# Swapping residues in a nanobody against mannose-6-phosphate isomerase

Target, an archaeal mannose-6-phosphate isomerase: MISIFDLKEKMNEVKGKHCSPIDIALVNDQVVRMSYIDGEFHWHKHTDQDELFYILKGKLVIQLKNQQDLTLSEGQIAVIPKGLEHCPKSVEPTYVLLFEPLSLKTRGD

Starting nanobody, numbered sequentially: QVQLVESGGGLVQAEGSLRLSCLVSGDVSRVLSMGWYRQAPGKQREFVARISSDGSTDYADSVRGRFTISKDNSKKTLYLQMGSLQPEDTAVYYCRLLAKGEYWGQGTQVTVSS

The two are predicted to dock like this:
């Protein structure tokens, strides 16, 4: 049986839990996660893992070490390459889907 | 084939306690998490508690400090210890297992009388 995951239900589950992602679906050795962001996270990196951000609702600024910030609007995607120090922030409630290796640690390594 | 069977529901007075159990039958590889959800009449199903494969736990704000999720891998059983129960906790409680797919039990009724 193929499972169907309702993202609206998952949005309700993460609402208000700043930068505390939940697992949505497993795809091989990767996972789709959802995070709620309302404010600033901390600077971190993922030494061996790329991380895809998809803005499901809201607007996200991804601050990048020694580079211009990325600003992502609803429906946009960006891939933060392994090893790049970054700090996501938002000024409004923002829901993000993440696609990343299961081993990736949200707070950095 | 994976099946989840809840038990332990029932009628309890406010401030009482119940322990729910969820027996997992069948083999499941790469379990990401197990958890409890609940649905009151006329409402959407809501998250209650989750235990991840690394042992970390998470709770809905409405139950934090009153409910405890745990598991016994040798018995393939997930538990929810519910304390300080209130009428607002009345719902059908469902066991959930997330792995390659998502598996749900049939639910067990918890009714908290005032």
């Amino acid at each position: 049986m193929i499972s169907i995951f309702d993202l609206k239900e998952k949005m309700n589950e993460v609402k208000g839990k700043h930068c505390s992602p939940i697992d949505i679906a497993l795809v091989n050795d990767q996972v789709v996660r959802m995070s709620y962001i309302d404010g600033e996270f901390h600077w971190h990196k993922h030494t061996d893992q790329d991380e895809l951000f998809y803005i499901l609702k809201g607007k996200l600024v991804i601050q990048l070490k020694n580079q211009q910030d990325l600003t992502l609007s609803e429906g946009q995607i960006a891939v933060i390459p392994k090893g790049l120090e970054h700090c996501p922030k938002s000024v409004e409630p923002t829901y993000v889907l993440l696609f990343e290796p299961l081993s990736l640690k949200t707070r950095g390594d | 084939q994976v099946q989840l069977v809840e038990s332990g529901g029932g009628l309890v007075q406010a401030e009482g306690s119940l322990r729910l159990s969820c027996l997992v039958s069948g083999d499941v590889s790469r379990v990401l998490s197990m958890g409890w959800y609940r649905q009151a009449p006329g409402k959407q199903r809501e998250f209650v508690a989750r235990i991840s494969s690394d042992g970390s736990t998470d709770y809905a704000d409405s139950v934090r400090g009153r409910f405890t999720i745990s598991k016994d891998n040798s018995k393939k059983t997930l538990y929810l210890q519910m304390g300080s129960l209130q009428p607002e906790d009345t719902a059908v409680y469902y066991c959930r297992l997330l792995a390659k797919g998502e598996y749900w039990g049939q639910g067990t009724q918890v009714t908290v009388s005032s």

Every structure and effect here is predicted, and none rests on a binding measurement.

## Step 1

Q: Is the Arg96Val, Leu98Tyr variant predicted to bind more strongly than the parent sequence, meaning the best design so far?

A: No, far more weakly, so the starting design stays. In CDR3, Arg96 sits near the target's like-charged Lys10, while Leu98 rests against target Phe5 and Asp23. The variant has no reliable placement, leaving any benefit from removing that repulsion unknown.

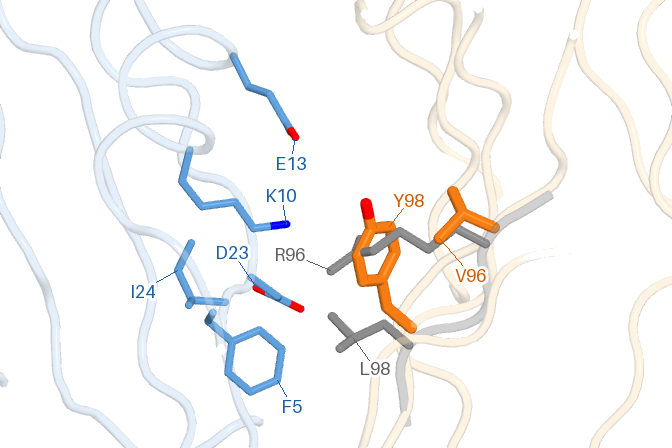
Arg96Val and Leu98Tyr near target Phe5, Lys10 and Asp23, with old side chains gray, new ones orange and target residues blue. Here and below, any dashes link polar atoms that lie close in one sampled model; the text goes by what most predictions agree on, which may be fewer bonds.

## Step 2

Q: Does the Leu32Tyr, Asp58Glu, Tyr59Lys variant show enhanced predicted affinity?

A: No, greatly diminished. Leu32 in CDR1 touches target Leu102; in CDR2, Asp58 forms a salt bridge with target Lys17, which Tyr59 grazes. Lysine might repel Lys17, but the variant's position is uncertain.

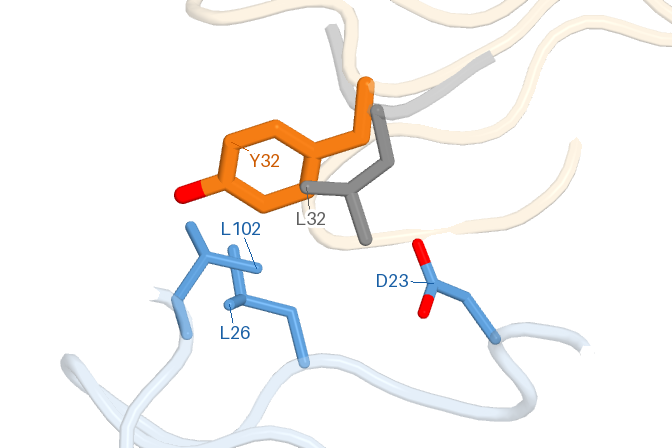
Leu32Tyr, overlaid on the parent complex, near target Asp23, Leu26 and Leu102.

## Step 3

Q: Are Leu98Trp and Lys100Gln predicted to strengthen or weaken binding?

A: To weaken it sharply. Lys100 in CDR3 only brushes target Leu26. Tryptophan may be too bulky for Leu98's place beside target Phe5, though no dependable structure supports this.

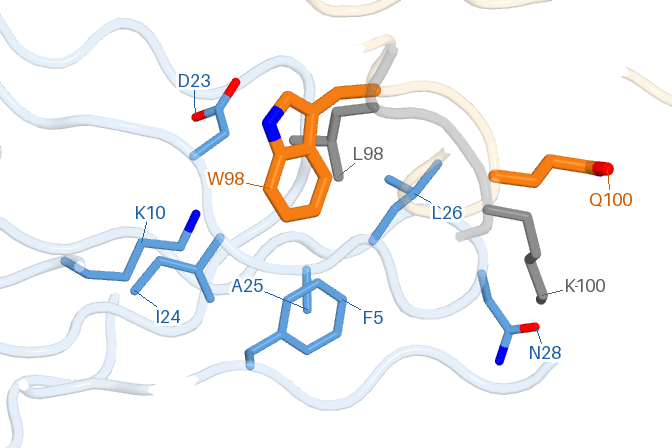
Leu98Trp and Lys100Gln near target Phe5, Asp23 and Leu26.

## Step 4

Q: Is the Arg50Met, Tyr59Asp variant expected to be a stronger binder?

A: No, much weaker. Arg50 in CDR2 pairs with target Glu13 and lies against target Ile22. Uncharged methionine cannot form that salt bridge, a plausible cost, although the variant's contacts are unresolved.

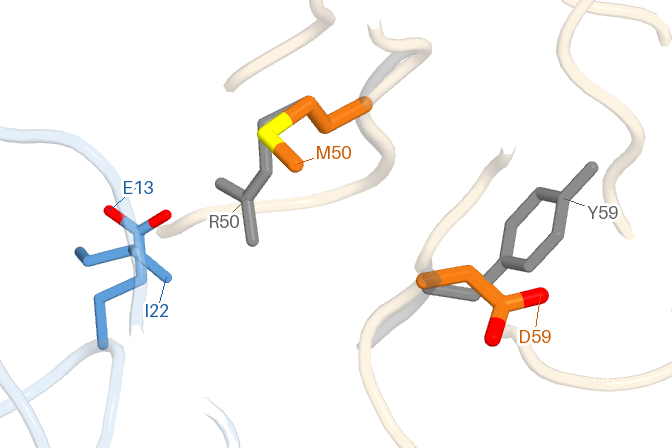
Arg50Met and Tyr59Asp, overlaid on the parent complex, with target Glu13 and Ile22.

## Step 5

Q: Do Leu98Ile and Lys100Gly enhance computed affinity?

A: No, they diminish it greatly. Isoleucine branches closer to the backbone than leucine, and glycine may loosen CDR3. Either could disturb the contact with target Phe5, but the modelled complex is too uncertain to tell.

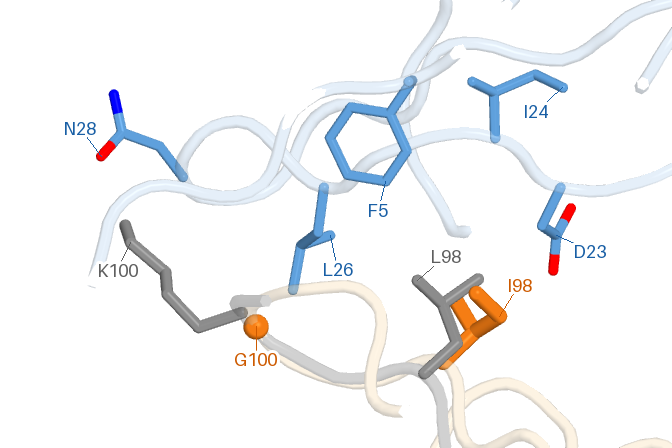
Leu98Ile and Lys100Gly near target Phe5, Asp23 and Leu26.

## Step 6

Q: Should Arg50His and Gly101Arg strengthen or weaken predicted binding?

A: Weaken it. Gly101 in CDR3 skims target Ser3. The new contacts are unclear, but histidine, shorter and mostly neutral, probably substitutes poorly for arginine opposite target Glu13.

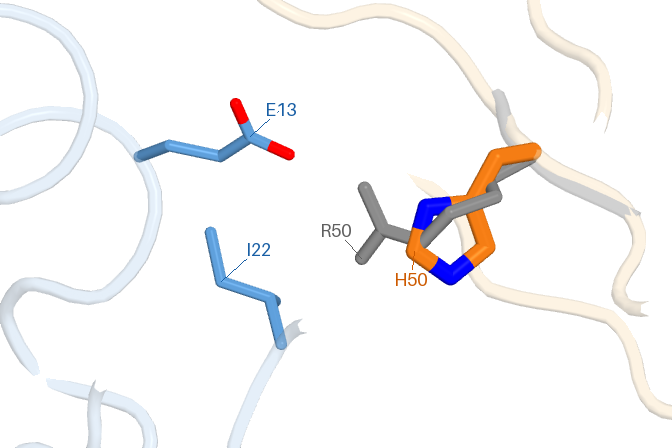
Arg50His, overlaid on the parent complex, near target Glu13 and Ile22.

## Step 7

Q: Is the Arg30Lys, Leu32Trp, Leu98Trp variant a stronger binder in the predictions?

A: No, far weaker. Arg30 in CDR1 lightly touches target Asn28, Asp29 and Leu102. Lysine preserves its charge, while two tryptophans replace leucines that meet the target. Crowding is conceivable, but no trustworthy arrangement emerges.

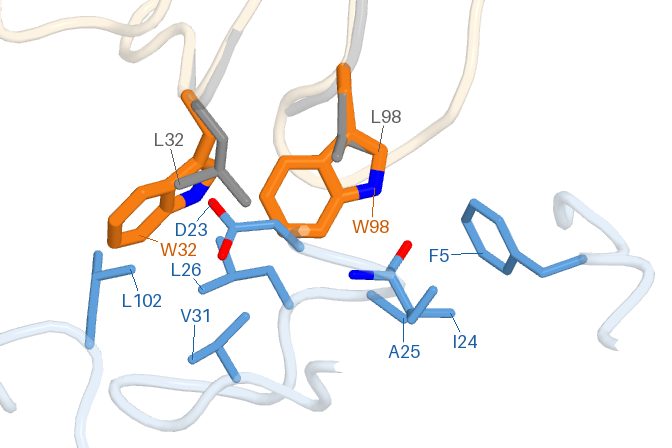
Leu32Trp and Leu98Trp, overlaid on the parent complex, near target Phe5, Asp23 and Leu102.

## Step 8

Q: Does the Arg50Val, Glu102Ala variant show enhanced modelled affinity?

A: No, diminished. Glu102 in CDR3 hydrogen-bonds through its backbone to target Ser3, leans on Phe5 and pairs with Lys10. Placement is uncertain, but neither new side chain can keep its predecessor's salt bridge.

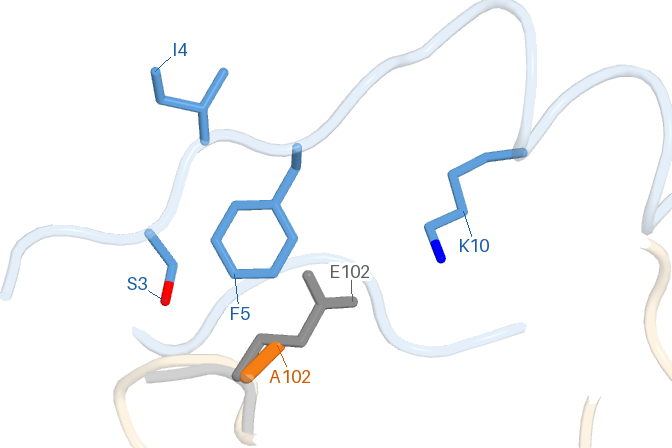
Glu102Ala, overlaid on the parent complex, near target Ser3, Phe5 and Lys10.

## Step 9

Q: Are Arg30Lys, Arg50Ile and Arg96Glu predicted to strengthen or weaken binding?

A: To weaken it. Glu96 could attract target Lys10, but Ile50 cannot pair with target Glu13. With no settled binding geometry, these effects cannot be separated.

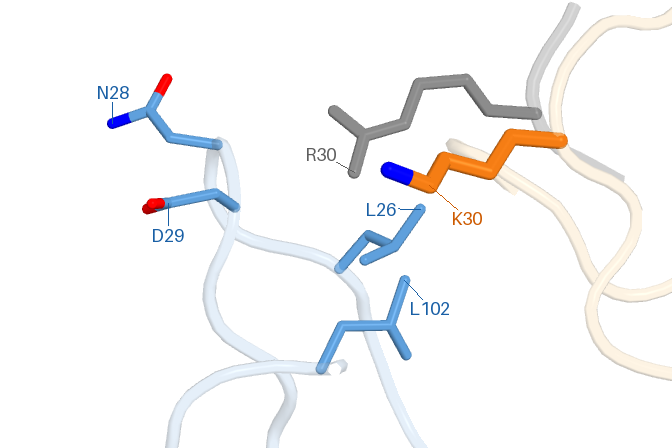
Arg30Lys near target Leu26, Asn28, Asp29 and Leu102.

## Step 10

Q: Is the Arg30Lys, Glu102Val variant computed to bind more strongly?

A: No, much more weakly, and the starting design remains the parent sequence. Short, nonpolar valine may lack the reach and polarity needed near target Ser3 and Lys10, though the variant's contacts are unknown.

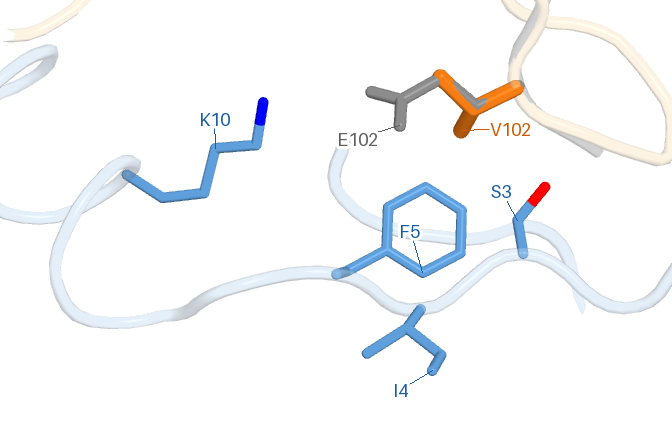
Glu102Val, overlaid on the parent complex, near target Ser3, Phe5 and Lys10.

## Step 11

Q: Does Glu102Gln enhance predicted affinity over the parent sequence?

A: Yes, greatly, and it carries forward. Gln102 gives up the salt bridge to target Lys10, keeps the Ser3 and Phe5 contacts, and adds a hydrogen bond to the target's Ile4 backbone. The nanobody's framework Tyr37 now hydrogen-bonds to Lys10. Glutamine matches glutamate's length but can donate hydrogen bonds, which apparently matters more here than charge.

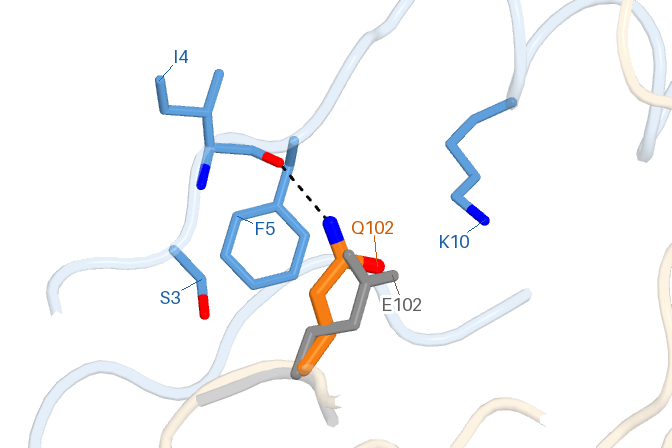
Glu102Gln beside target Ser3, Ile4, Phe5 and Lys10.

## Step 12

Q: Are Asp54Asn, Gly55Glu and Gln102Thr expected to strengthen or weaken binding?

A: To weaken it severely, so Gln102 stays. CDR2 positions 54 and 55 have no lasting target contact in the parent sequence. Threonine may fall short of the target's Ile4 backbone, or losing glycine may strain CDR2; the uncertain structure cannot decide.

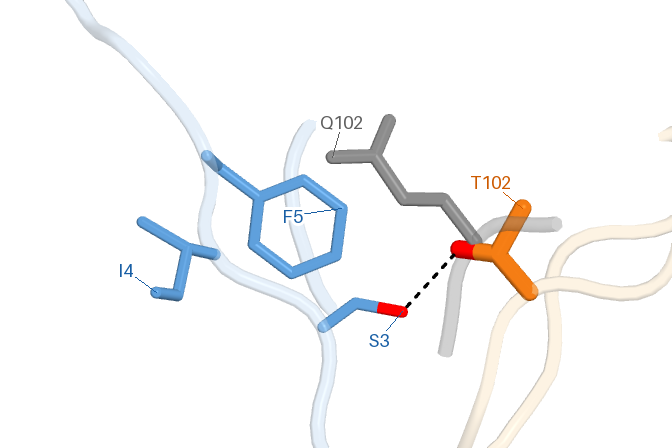
Gln102Thr beside target Ser3, Ile4 and Phe5.

## Step 13

Q: Is the Ser52Gln, Thr57Ile variant a stronger predicted binder?

A: Yes, stronger, and it becomes the parent sequence. Neither original CDR2 residue steadily engages the target, nor does Ile57. The longer Gln52, however, hydrogen-bonds to the backbone of target Pro21 and Asp23 and rests on Ile22. That suggests a source for the gain, though the swaps are not tested separately. Arg50 also now lies near the target's like-charged Lys10.

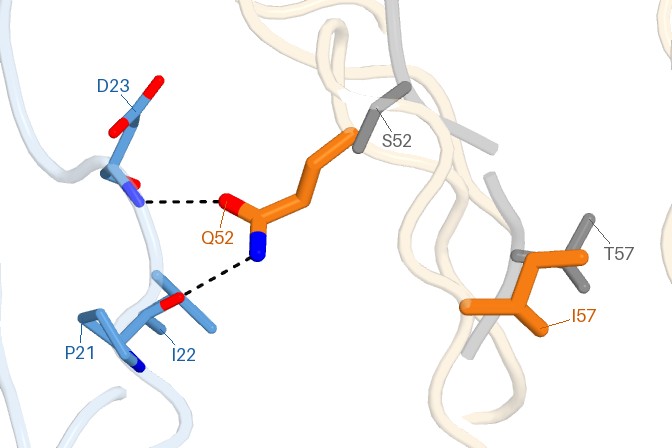
Ser52Gln and Thr57Ile with target Pro21, Ile22 and Asp23.

## Step 14

Q: Does the Arg30Ile, Tyr59Gly, Gly101Gln variant show enhanced computed affinity?

A: Yes, enhanced, and all three swaps carry forward. In the parent sequence, Arg30 now touches target Leu26 and bonds to Asn28 and Asp29; Ile30 keeps only the nonpolar Leu26 contact. Gly59 retains Tyr59's hydrogen bond to target Lys17, which comes from the backbone and needs no ring.

Where glycine merely skimmed the target, Gln101 lies against Ile2 and Ser3 and hydrogen-bonds to Ser3's backbone and side chain. Gln102 also settles against Ser3, and the nanobody's Arg64 no longer crowds Lys17 with like charge. Any of these changes may contribute.

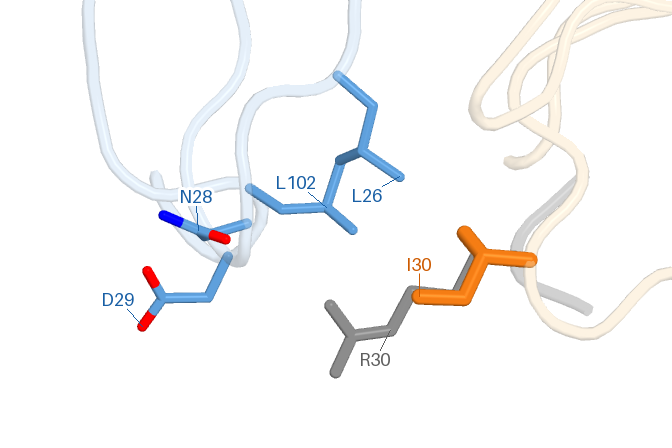
Arg30Ile near target Leu26, Asn28 and Asp29.

## Step 15

Q: Is Arg50Gln predicted to strengthen or weaken binding?

A: To weaken it greatly, so Arg50 stays. Gln50 escapes the repulsion from target Lys10 but loses the Glu13 salt bridge and only grazes Ile22, while the nanobody's Gln52 stops resting on Ile22. This lone swap suggests that arginine's charge and reach outweigh the repulsion, consistent with every earlier replacement here.

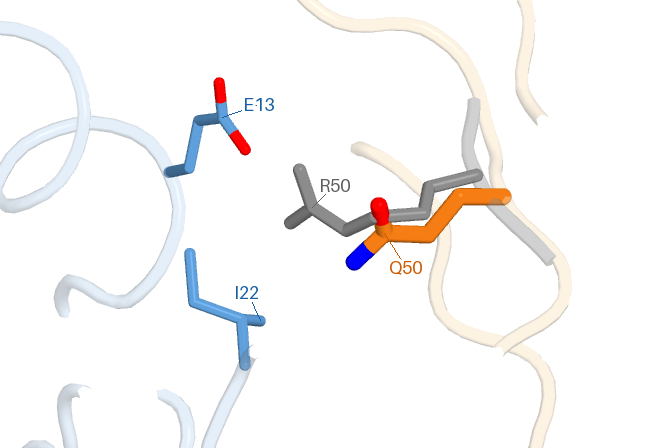
Arg50Gln near target Glu13 and Ile22.

## Step 16

Q: Is the Gln52Lys, Leu98Tyr variant modelled as a stronger binder?

A: No, far weaker, and it is dropped. Lys52 keeps target Pro21 and Ile22 but trades the Asp23 backbone bond for a bond to Ser20. Tyr98 keeps target Phe5 and leaves Asp23 to touch and hydrogen-bond with Lys10.

Elsewhere, the nanobody's Leu32, Ser53 and Arg96 gain contacts with target Ala25, Asp23 and Glu9 respectively, while Asp58 loses its salt bridge to target Lys17. The contacts alone do not explain so large a decline.

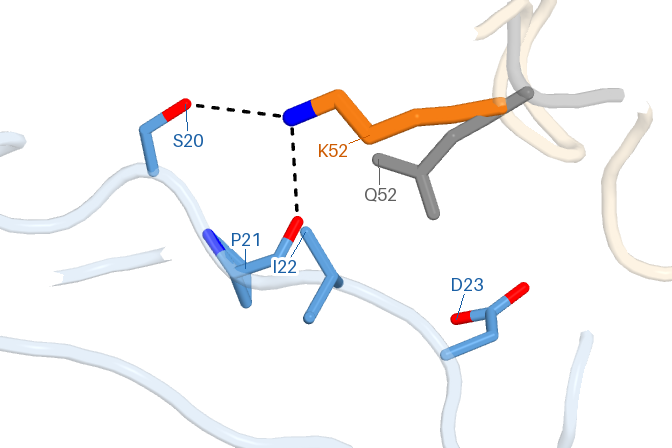
Gln52Lys beside target Ser20, Pro21, Ile22 and Asp23.

## Step 17

Q: Do Lys100Gly, Gln101Asp and Gln102Val enhance predicted affinity?

A: No, they diminish it greatly, and the parent sequence stands. Gly100 brushes target Leu26 as lysine did. Asp101 keeps just a hydrogen bond to target Ser3, while Val102 touches Ser3 and Phe5 without bonding to Ser3 or Ile4. Shorter side chains lacking amides probably cannot hold the target's exposed backbone.

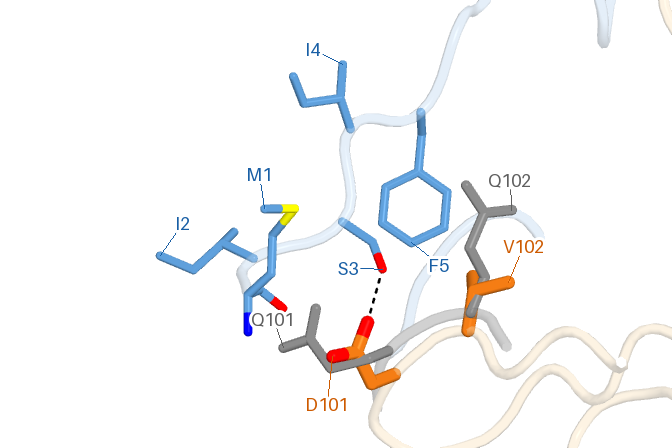
Gln101Asp and Gln102Val beside target Ile2, Ser3, Ile4 and Phe5.

## What this target wants

The best design, from step 14, has a confidently modelled interface and far stronger predicted binding than the start. It carries Arg30Ile, Ser52Gln, Thr57Ile, Tyr59Gly, Gly101Gln and Glu102Gln.

Final sequence: QVQLVESGGGLVQAEGSLRLSCLVSGDVSIVLSMGWYRQAPGKQREFVARIQSDGSIDGADSVRGRFTISKDNSKKTLYLQMGSLQPEDTAVYYCRLLAKQQYWGQGTQVTVSS

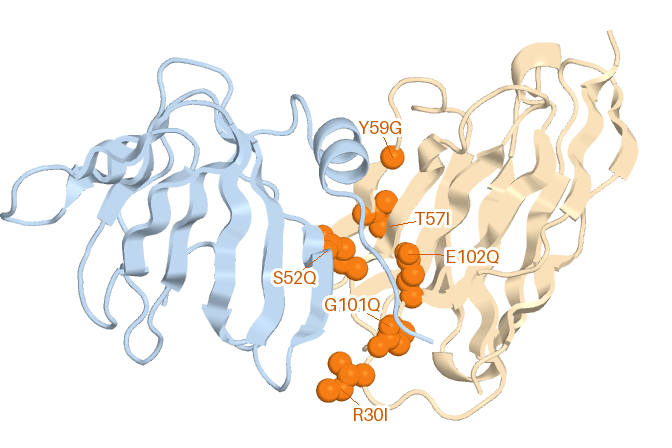
The final complex, with the target pale blue, the nanobody pale orange and changed side chains as orange spheres.

The predictions favor long, neutral amides where the target offers backbone: nanobody Gln101 and Gln102 along target Ser3 and Ile4, and Gln52 along target Pro21 to Asp23. They favor keeping Arg50 opposite target Glu13, which framework Tyr37 and Phe47 also touch, and Asp58 opposite target Lys17. Medium-sized nonpolar side chains appear to suit the rest, with Ile30 and Leu32 on target Leu26, and Leu98 on target Phe5.

They disfavor replacing Arg50, shortening position 102, and placing aromatic rings at 32 or 98. Only the preferences for Arg50 and for Gln102 over glutamate rest on single swaps; the others are inferred from contacts and combined changes.